# Mutating a minibinder against a THUMP domain-containing protein

The target is a THUMP domain-containing protein from Glomeromycetes.

Target sequence: MSSFQKRYSRSSGNSKSKKSKKPYYRKQSNFAAFKPGISGVFVSCARNKEDLCIRECYDLFDAYADLIYKSDDLIDVVDEDEANKKIDDDIESTIAKELAQMRRPHTSRRFASIQTGTDCVVFIKTNPPVDPVQLVHHILTDLNNTKQKKTRWVMGRLVPITQTCYANINDIKKLAEEVLHPHFYTQEEDQKQRIRYAIIPNIRNSDKVDRMELIQQIASVVGDYHIVNLDKPDLVIIVEIFKSICGMSVLSDYKTLKKYNVESIFEDQNKDQNKDQNKDQNKEKNKEKNKEKNSD

Starting binder sequence: SIMARMLRQIQENLDISRDLYQRAKASKHPEAARNMRDVQNIIDRLQALRAAVKAGEDEEASMKELHILKVLVLDMGRIIKETEAEE

This is the structural model for those sequences.
């Protein structure tokens, strides 16, 4: 079973103590939405500020989604209300109090928070037509360009996830073929270019997957036409393994957007403003000198 | 030639991997033993690949294996650099 329930159930069992009753169904129902086949964004936040971060994520993500998906794509999600109605029926006894909420337009149903069971990390699930990679890239690009702090509690990494699967090599390989294909294999012959890429795995609370095997399988899906490069990648392949679930995405502008870390964008903007007048000139001179030296 | 290029890249990655092995061996980090085993696996595969390339075996398979090993060497370099910074 997944490691979602690590140390969380301190009273190891209301009923039986054997192996802490794997799985812990009460805890598993709290994590039921964190499953294969979803899309969303991992968001790092301050301890004990998860609820504030979630609310700020909803406001932030809705605002940018309105800009990006302002066209008729939002109208096509009316059927999502029917699925949410079924979920409410299964979970709680008081269905009637949810009835009024189901009649309102649901642009906010583009996003839903999911419990991760880990402090300082929340997951914001996205629903079609929202593409979490596109959304986060737009947000971070705007934050990076405006040079003004627009968030108070969203101060960590925003790691968009195109899709999830179970954390095992066979499922991850299939996921990689789906997620990577649009980025590495759809080029026309006269537009064909070698892409510089990096693989950045992050394995938390899991021994389900060997790290070297993970990287090997992803690299084999990319293929030997492309070039691995950690310094100046065009694209970065994110592989987040969290307990029994693996999430994957392909990110652009990774270094420019400070590894998708909001705090780093704000800190670097402050340093650039203070240092741009004099030290950028020195940095450029040093870079030219080093380049000349390395050429020899 | 393609063979000469592959052999040069294999040797470059062997040199890097042997340095990484020694750095992992010198480390007191809890992951040092695992890192040593992972780097040794890479070294063994690079040596087997070198033999296959010298023998003129399947060139396409050799280029794919070399690509994978280059990715693994860079990743191990990143991990070992991170563990050194934590010390």
């Amino acid at each position: 079973m997944s490691s979602f329930q690590k140390r969380y159930s301190r009273s190891s069992g209301n009923s039986k103590s054997k192996k802490s009753k794997k799985p812990y169904y009460r805890k598993q129902s709290n994590f039921a939405a964190f499953k294969p086949g979803i899309s969303g964004v991992f968001v790092s936040c301050a301890r004990n500020k998860e609820d504030l971060c979630i609310r700020e994520c909803y406001d932030l993500f809705d605002a940018y989604a309105d800009l990006i998906y302002k066209s008729d794509d939002l109208i096509d999600v009316v059927d999502e209300d029917e699925a949410n109605k079924k979920i409410d029926d299964d979970i709680e006894s008081t269905i009637a109090k949810e009835l009024a909420q189901m009649r309102r337009p649901h642009t906010s149903r583009r996003f839903a928070s999911i419990q991760t069971g880990t402090d300082c990390v929340v997951f914001i699930k996205t629903n079609p037509p929202v593409d979490p990679v596109q959304l986060v890239h737009h947000i971070l690009t705007d934050l990076n360009n405006t040079k003004q702090k627009k968030t108070r509690w969203v101060m960590g990494r925003l790691v968009p996830i195109t899709q999830t699967c179970y954390a095992n090599i066979n499922d991850i390989k299939k996921l990689a073929e789906e997620v990577l294909h649009p980025h590495f294999y759809t080029q026309e012959e006269d537009q064909k270019q070698r892409i510089r890429y990096a693989i950045i795995p992050n394995i938390r609370n899991s021994d389900k997957v060997d790290r070297m095997e993970l990287i090997q399988q992803i690299a084999s899906v990319v293929g030997d036409y492309h070039i691995v490069n950690l310094d100046k990648p065009d694209l970065v392949i994110i592989v987040e393994i969290f307990k029994s679930i693996c999430g994957m995405s392909v990110l652009s502008d990774y270094k420019t957007l400070k590894k998708y870390n909001v705090e780093s964008i704000f800190e670097d903007q402050n340093k650039d403003q203070n240092k741009d007048q004099n030290k950028d000139q020195n940095k450029e001179k040093n870079k030219e000198k080093n380049k000349e030296k390395n050429s020899d | 030639s393609i063979m000469a290029r592959m052999l040069r890249q294999i040797q470059e990655n062997l040199d890097i991997s042997r340095d990484l092995y020694q750095r992992a061996k010198a480390s007191k980090h809890p992951e040092a033993a695992r890192n040593m085993r992972d780097v040794q696996n890479i070294i063994d595969r690079l040596q087997a690949l070198r033999a296959a390339v010298k023998a003129g075996e399947d060139e396409e398979a050799s280029m794919k294996e070399l690509h994978i090993l280059k990715v693994l060497v860079l990743d191990m370099g990143r991990i070992i650099k991170e563990t050194e910074a934590e010390e």

All structures and binding effects here are model predictions, so experiments might show something different.

Trial 1. The mutation is R to I at position 34, in the binder's second helix, where the arginine makes no lasting contact with the target. Predicted binding is essentially unaffected. The isoleucine makes no lasting contact either, which probably explains why trading a charge for a hydrophobic group matters so little. The starting design remains the parent, the design on which the next mutation is made.

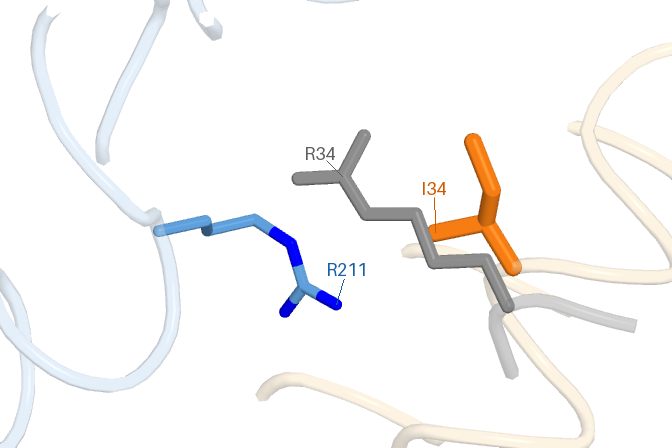
R to I at position 34 near target R211, with the old side chain gray, the new one orange and the target blue. These views use one predicted model apiece and draw its polar contacts as dashes; a bond that most other predictions lack is treated as absent in the text.

Trial 2. D to V at position 38 replaces a second-helix aspartate that rests against target M212. Set side by side, variant and parent are predicted to bind about equally. Valine also meets M212, so a more hydrophobic partner for this methionine seems to add little. The parent stays.

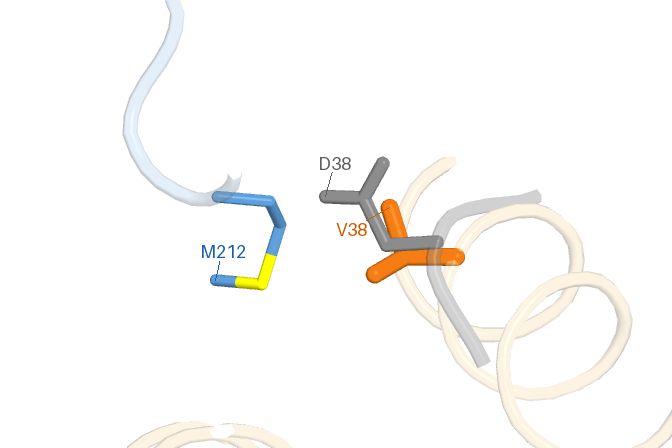
D to V at position 38, beside target M212.

Trial 3. D to N at position 38 turns that same aspartate beside target M212 into a neutral amide. For this variant, the predicted strength of binding grows. N38 keeps the contact, and binder R78 gains a hydrogen bond to the backbone of target I199. Valine also removed the charge, so the benefit may instead come from a subtle change in how the binder sits. This variant becomes the parent.

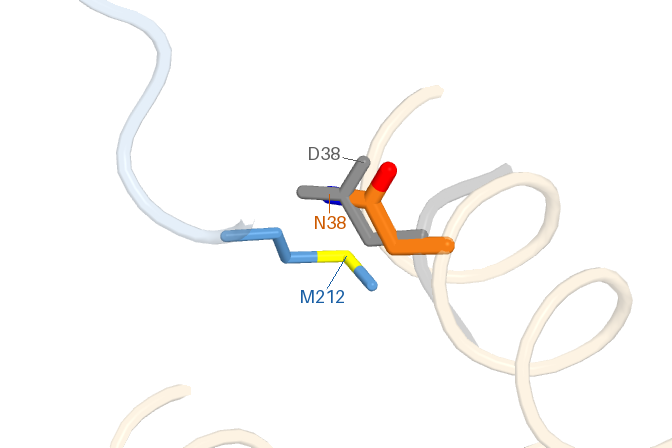
D to N at position 38, beside target M212.

Trial 4. H to F at position 67 comes with D to S at position 75, both in the third helix. H67 lies against target Y197, G223 and D224, hydrogen bonding to Y197 and the G223 backbone; D75 forms a salt bridge with target R211 and touches I215. When you put both mutations in, predicted affinity falls. F67 touches A219, G223 and D224, and S75 retains I215, but those hydrogen bonds and the salt bridge vanish, and neighbouring contacts rearrange. Either polar loss could be responsible, and neither mutation is kept.

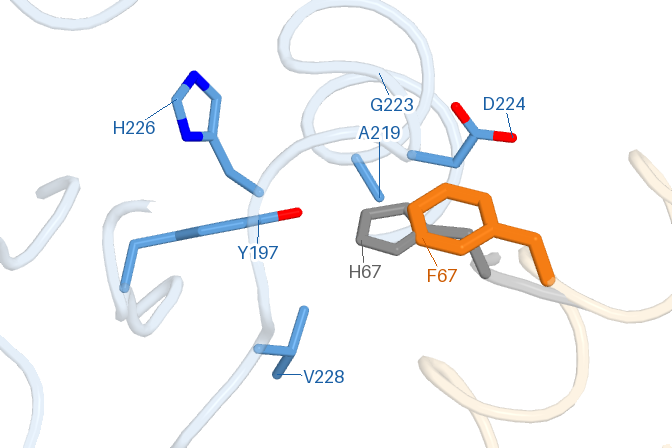
H to F at position 67, with target Y197, A219, G223 and D224.

Trial 5. D to E at position 75 lengthens the acid paired with target R211 by one carbon. Modelled binding suffers badly. The variant has no reliable placement on the target, so its contacts are unknown. Since the charge is unchanged, the site probably depends on aspartate's shorter reach. D75 stays.

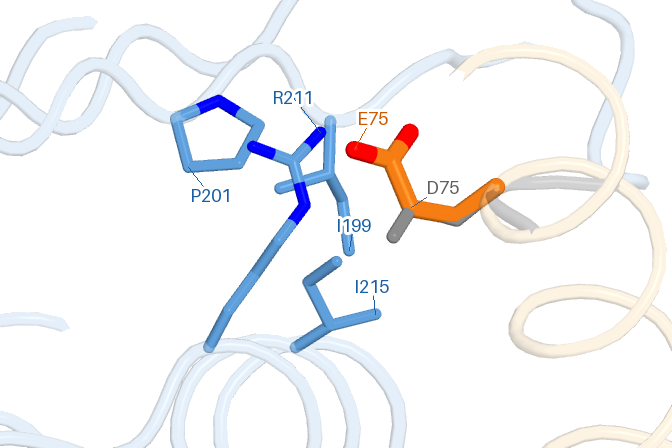
D to E at position 75, overlaid on the parent's pose near target R211 and I215.

Trial 6. N to L at position 38 accompanies L to A at position 72. Both old residues touch target M212, and L72, in the third helix, also meets I215. Against the parent, the variant is predicted to bind far more weakly. No dependable bound structure emerges. Shortening L72 may leave a hydrophobic gap, though L38 could contribute too. Both are discarded.

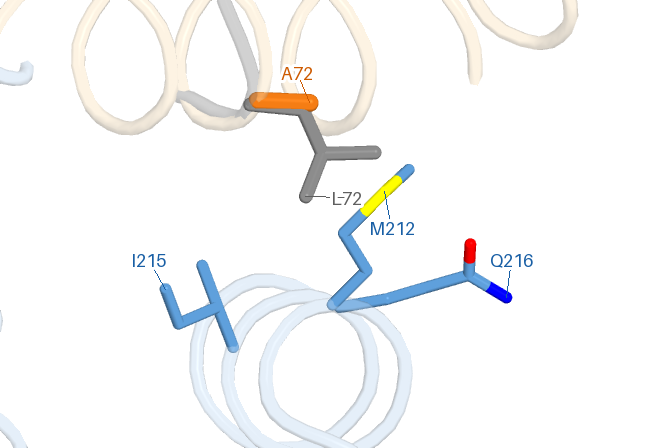
L to A at position 72, overlaid on the parent's pose near target M212, I215 and Q216.

Trial 7. L to A at position 72 is now paired with I to A at position 79, whose isoleucine leans on target R211. The computed strength of binding shrinks sharply. A72 meets target Q216 in place of M212 and I215, A79 only grazes R211, and binder I42 loses M212. New contacts elsewhere, including binder M76 with M212, apparently cannot replace the lost packing. Both trials containing A72 point toward a need for leucine's bulk, although neither isolates it. The parent stays.

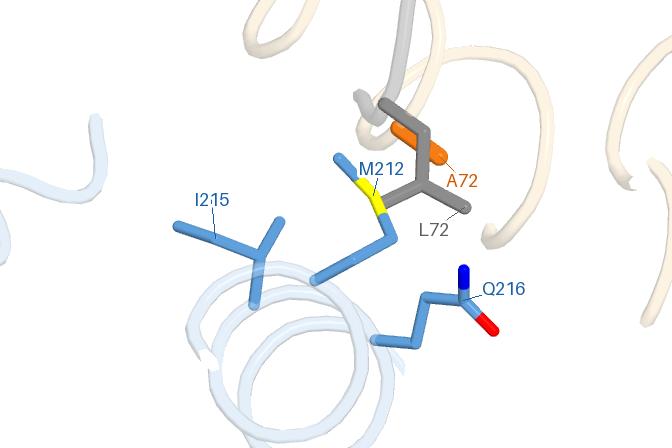
L to A at position 72, with target M212, I215 and Q216.

Trial 8. L to A at position 74 trims a third-helix leucine lying against target V228 and L230. When you make this mutation, predicted affinity holds. Alanine still reaches L230, while the V228 contact and binder R78's hydrogen bond to target I199 disappear. Bulk here seems dispensable, and that hydrogen bond looks a doubtful explanation for trial 3. The parent keeps L74.

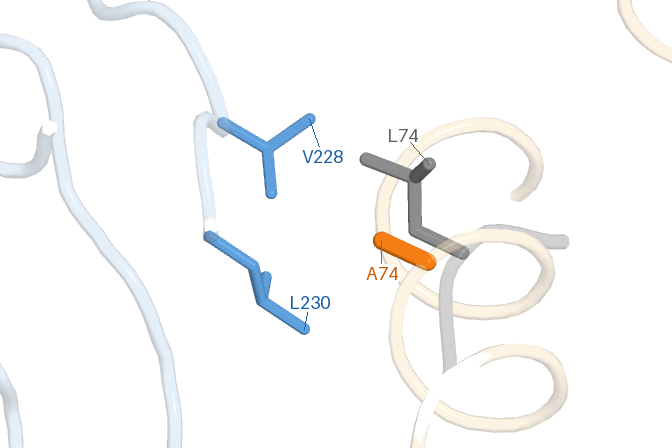
L to A at position 74, with target V228 and L230.

Trial 9. H to R at position 67 and I to E at position 68 replace the histidine bonded to target Y197 and G223 and the isoleucine resting on target Q216. With this pair, predicted binding suffers greatly. The complex is too uncertain to read contacts from. Flexible, charged side chains may be costly to bury here, but their separate effects are unknown. Neither is carried forward.

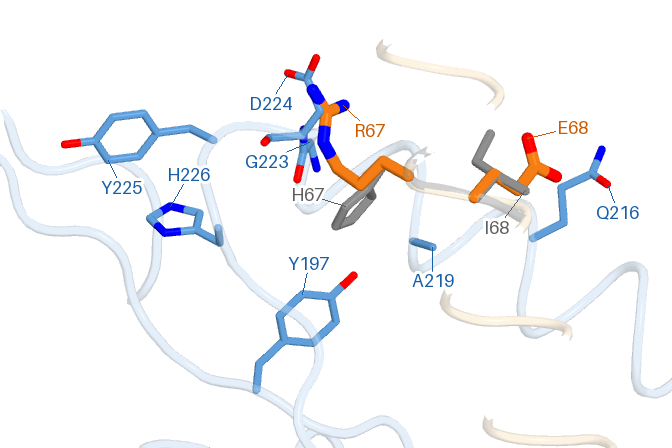
H to R at position 67 and I to E at position 68, overlaid on the parent's pose near target Y197, Q216 and D224.

Trial 10. R to E at position 78 comes with I to V at position 79, late in the third helix. R78 hydrogen bonds to the target's I199 backbone but sits near the like charge of target R211, which I79 touches. Compared with the parent, the variant is predicted to bind more tightly. E78 gives up the hydrogen bond and settles against target L230, while V79 still meets R211. Relief of charge repulsion is a plausible cause, though valine may contribute. The double mutant becomes the parent.

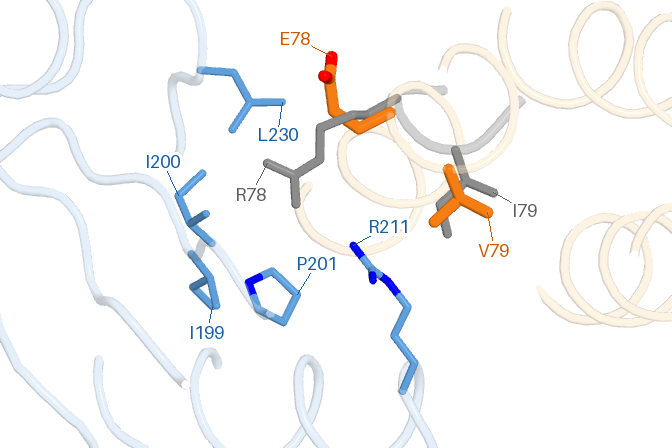
R to E at position 78 and I to V at position 79, with target I199, R211 and L230.

Trial 11. I to Q at position 68 puts a polar amide where isoleucine presses on target Q216. For this variant, the expected strength of binding shrinks greatly. Yet Q68 keeps the contact and adds a hydrogen bond to Q216's backbone, and binder L72 now touches Q216 too. The contacts do not explain the loss; perhaps stripping water from the amide costs more than the bond returns. I68 stays.

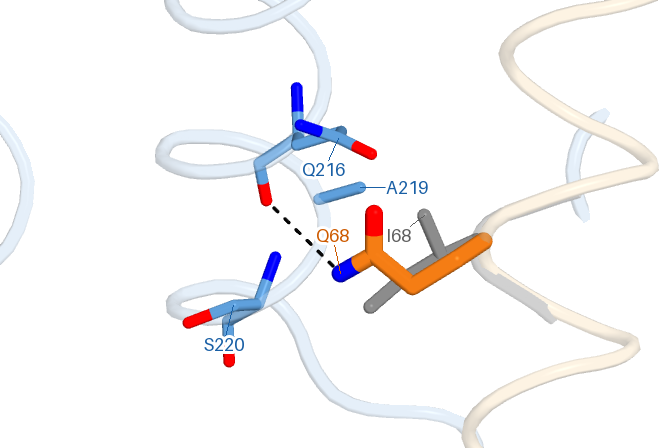
I to Q at position 68, with target Q216, A219 and S220.

Trial 12. E to D at position 12 is combined with V to Y at position 71. E12, in the first helix, has no stable target contact, while V71, in the third, sits against target A219 and V228. When you introduce both, modelled affinity falls. D12 remains unengaged, whereas Y71 spreads over target Y197, I199, I215, V228 and L230 and hydrogen bonds to the I199 backbone. Binder E78 loses L230. The large ring may disturb the fit despite its added contacts, though it is not tested alone. The parent stays.

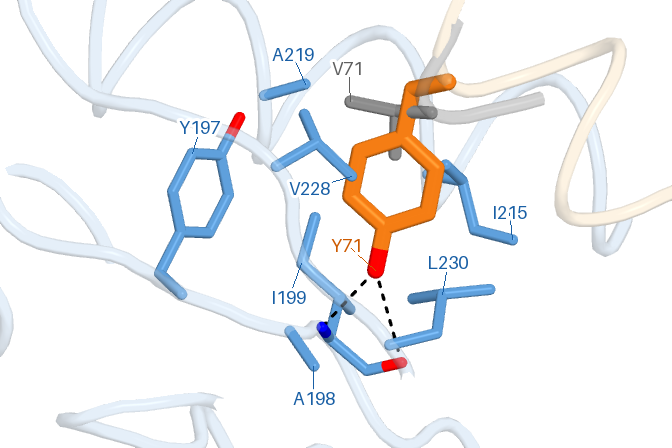
V to Y at position 71, with target Y197, I199, I215, A219, V228 and L230.

Trial 13. I to T at position 68 and L to M at position 74 alter the residues facing target Q216 and the V228 and L230 patch, respectively. Here predicted binding suffers heavily. T68 still touches Q216, M74 adds target N229, and binder V71 gains target I215, so contacts alone give no explanation. In light of trial 11, a polar residue at 68 is the likelier cause. Both mutations are dropped.

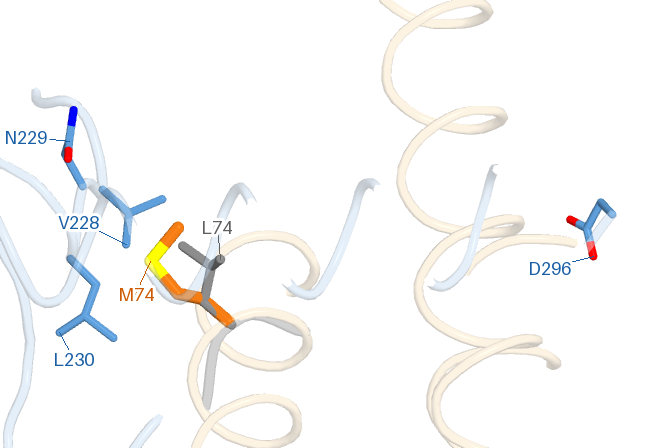
L to M at position 74, with target V228, N229 and L230.

Trial 14. H to W at position 67 enlarges the ring that hydrogen bonds to target Y197 and G223. Relative to the parent, the variant is predicted to bind much more weakly. Like phenylalanine earlier, tryptophan touches target A219, G223 and D224 without those bonds. Binder V71 also loses A219, and L74 loses target V228. This single mutation suggests that histidine's compact size and polar nitrogens suit the site. H67 stays.

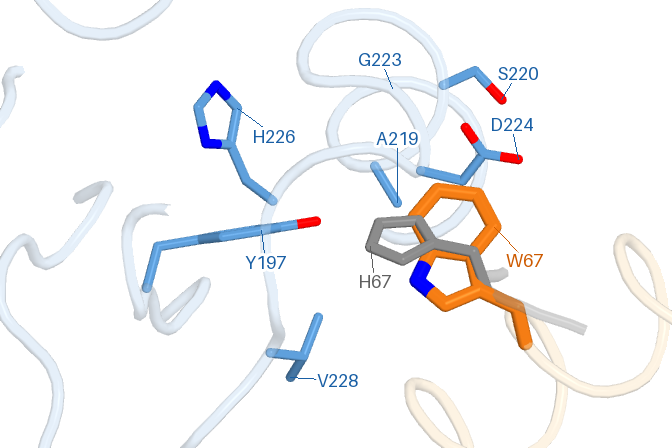
H to W at position 67, with target Y197, A219, G223 and D224.

Trial 15. I to K at position 68 and L to K at position 74 place positive charges where hydrophobic side chains meet target Q216, V228 and L230. The predicted strength of binding shrinks drastically. No trustworthy pose is found, so any reason is tentative, but the result fits the other polar replacements at 68. The lysine at 74 may add to the cost. Neither is kept.

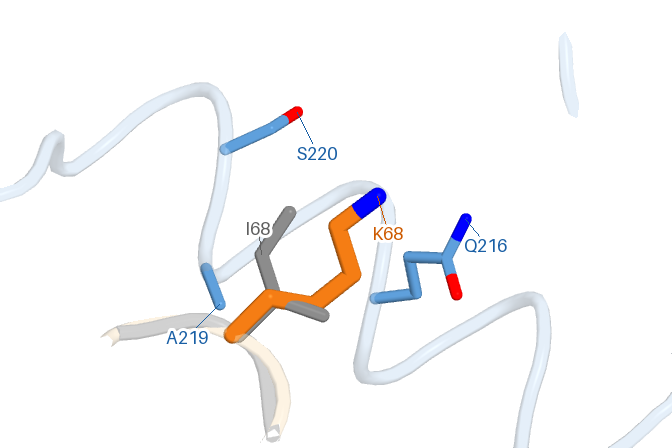
I to K at position 68, overlaid on the parent's pose near target Q216, A219 and S220.

Trial 16. K to R at position 64 joins L to F at position 74. K64, in the third helix, only brushes target D224, while L74 covers target V228 and L230. When you put these into the binder, computed affinity falls. Both new residues keep the same partners, leaving the loss unexplained. A rigid ring may fit less well at 74, but R64 cannot be excluded. The parent stays.

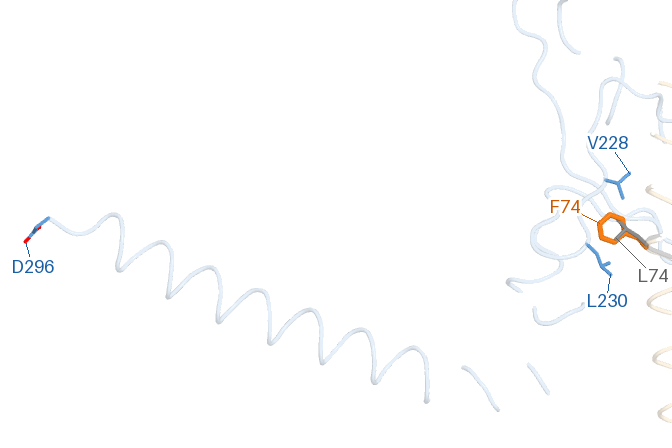
L to F at position 74, with target V228 and L230.

Trial 17. E to W at position 78 exchanges the glutamate against target L230 for a large aromatic residue. Predicted binding suffers. Tryptophan loses L230 and only skims target R211, so it probably gives up both packing and a favorable charge near that arginine. E78 stays.

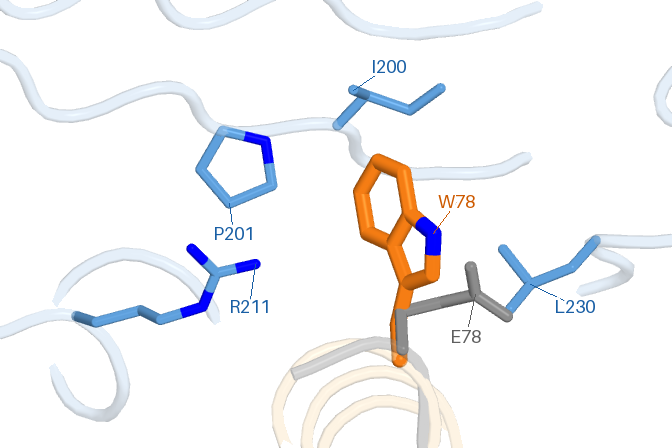
E to W at position 78, with target P201, R211 and L230.

The best design overall comes from trial 10 and is predicted to bind far better than the start. It carries D to N at position 38, R to E at position 78 and I to V at position 79.

Final binder sequence: SIMARMLRQIQENLDISRDLYQRAKASKHPEAARNMRNVQNIIDRLQALRAAVKAGEDEEASMKELHILKVLVLDMGEVIKETEAEE

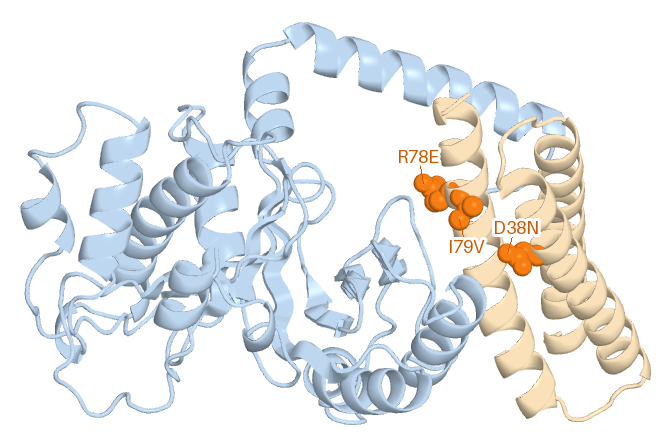
The final complex, with the target pale blue, the binder pale orange and side chains that differ from the start as orange spheres.

The predictions favor a binder whose third helix carries most of the interface. They prefer histidine at 67, hydrogen bonded to target Y197 and G223, and aspartate at 75, paired with target R211. Between these they favor aliphatic side chains: I68 against target Q216 and, on evidence from paired mutations, a small V71 against A219 and V228 and a full-sized L72 against M212 and I215. Position 74 accepts leucine or alanine. Near target R211, E78 and V79 are favored as a pair. The second helix lends support, with N38 and I42 on target M212 and R45 hydrogen bonded to target Q216.

The predictions argue against larger rings at 67, polar or charged residues at 68, a longer acid at 75 and tryptophan at 78, and less certainly against aromatics at 71 or 74, alanine at 72 and arginine at 78. On this surface, they favor side chains of fitting size and polarity over those that simply make more contacts.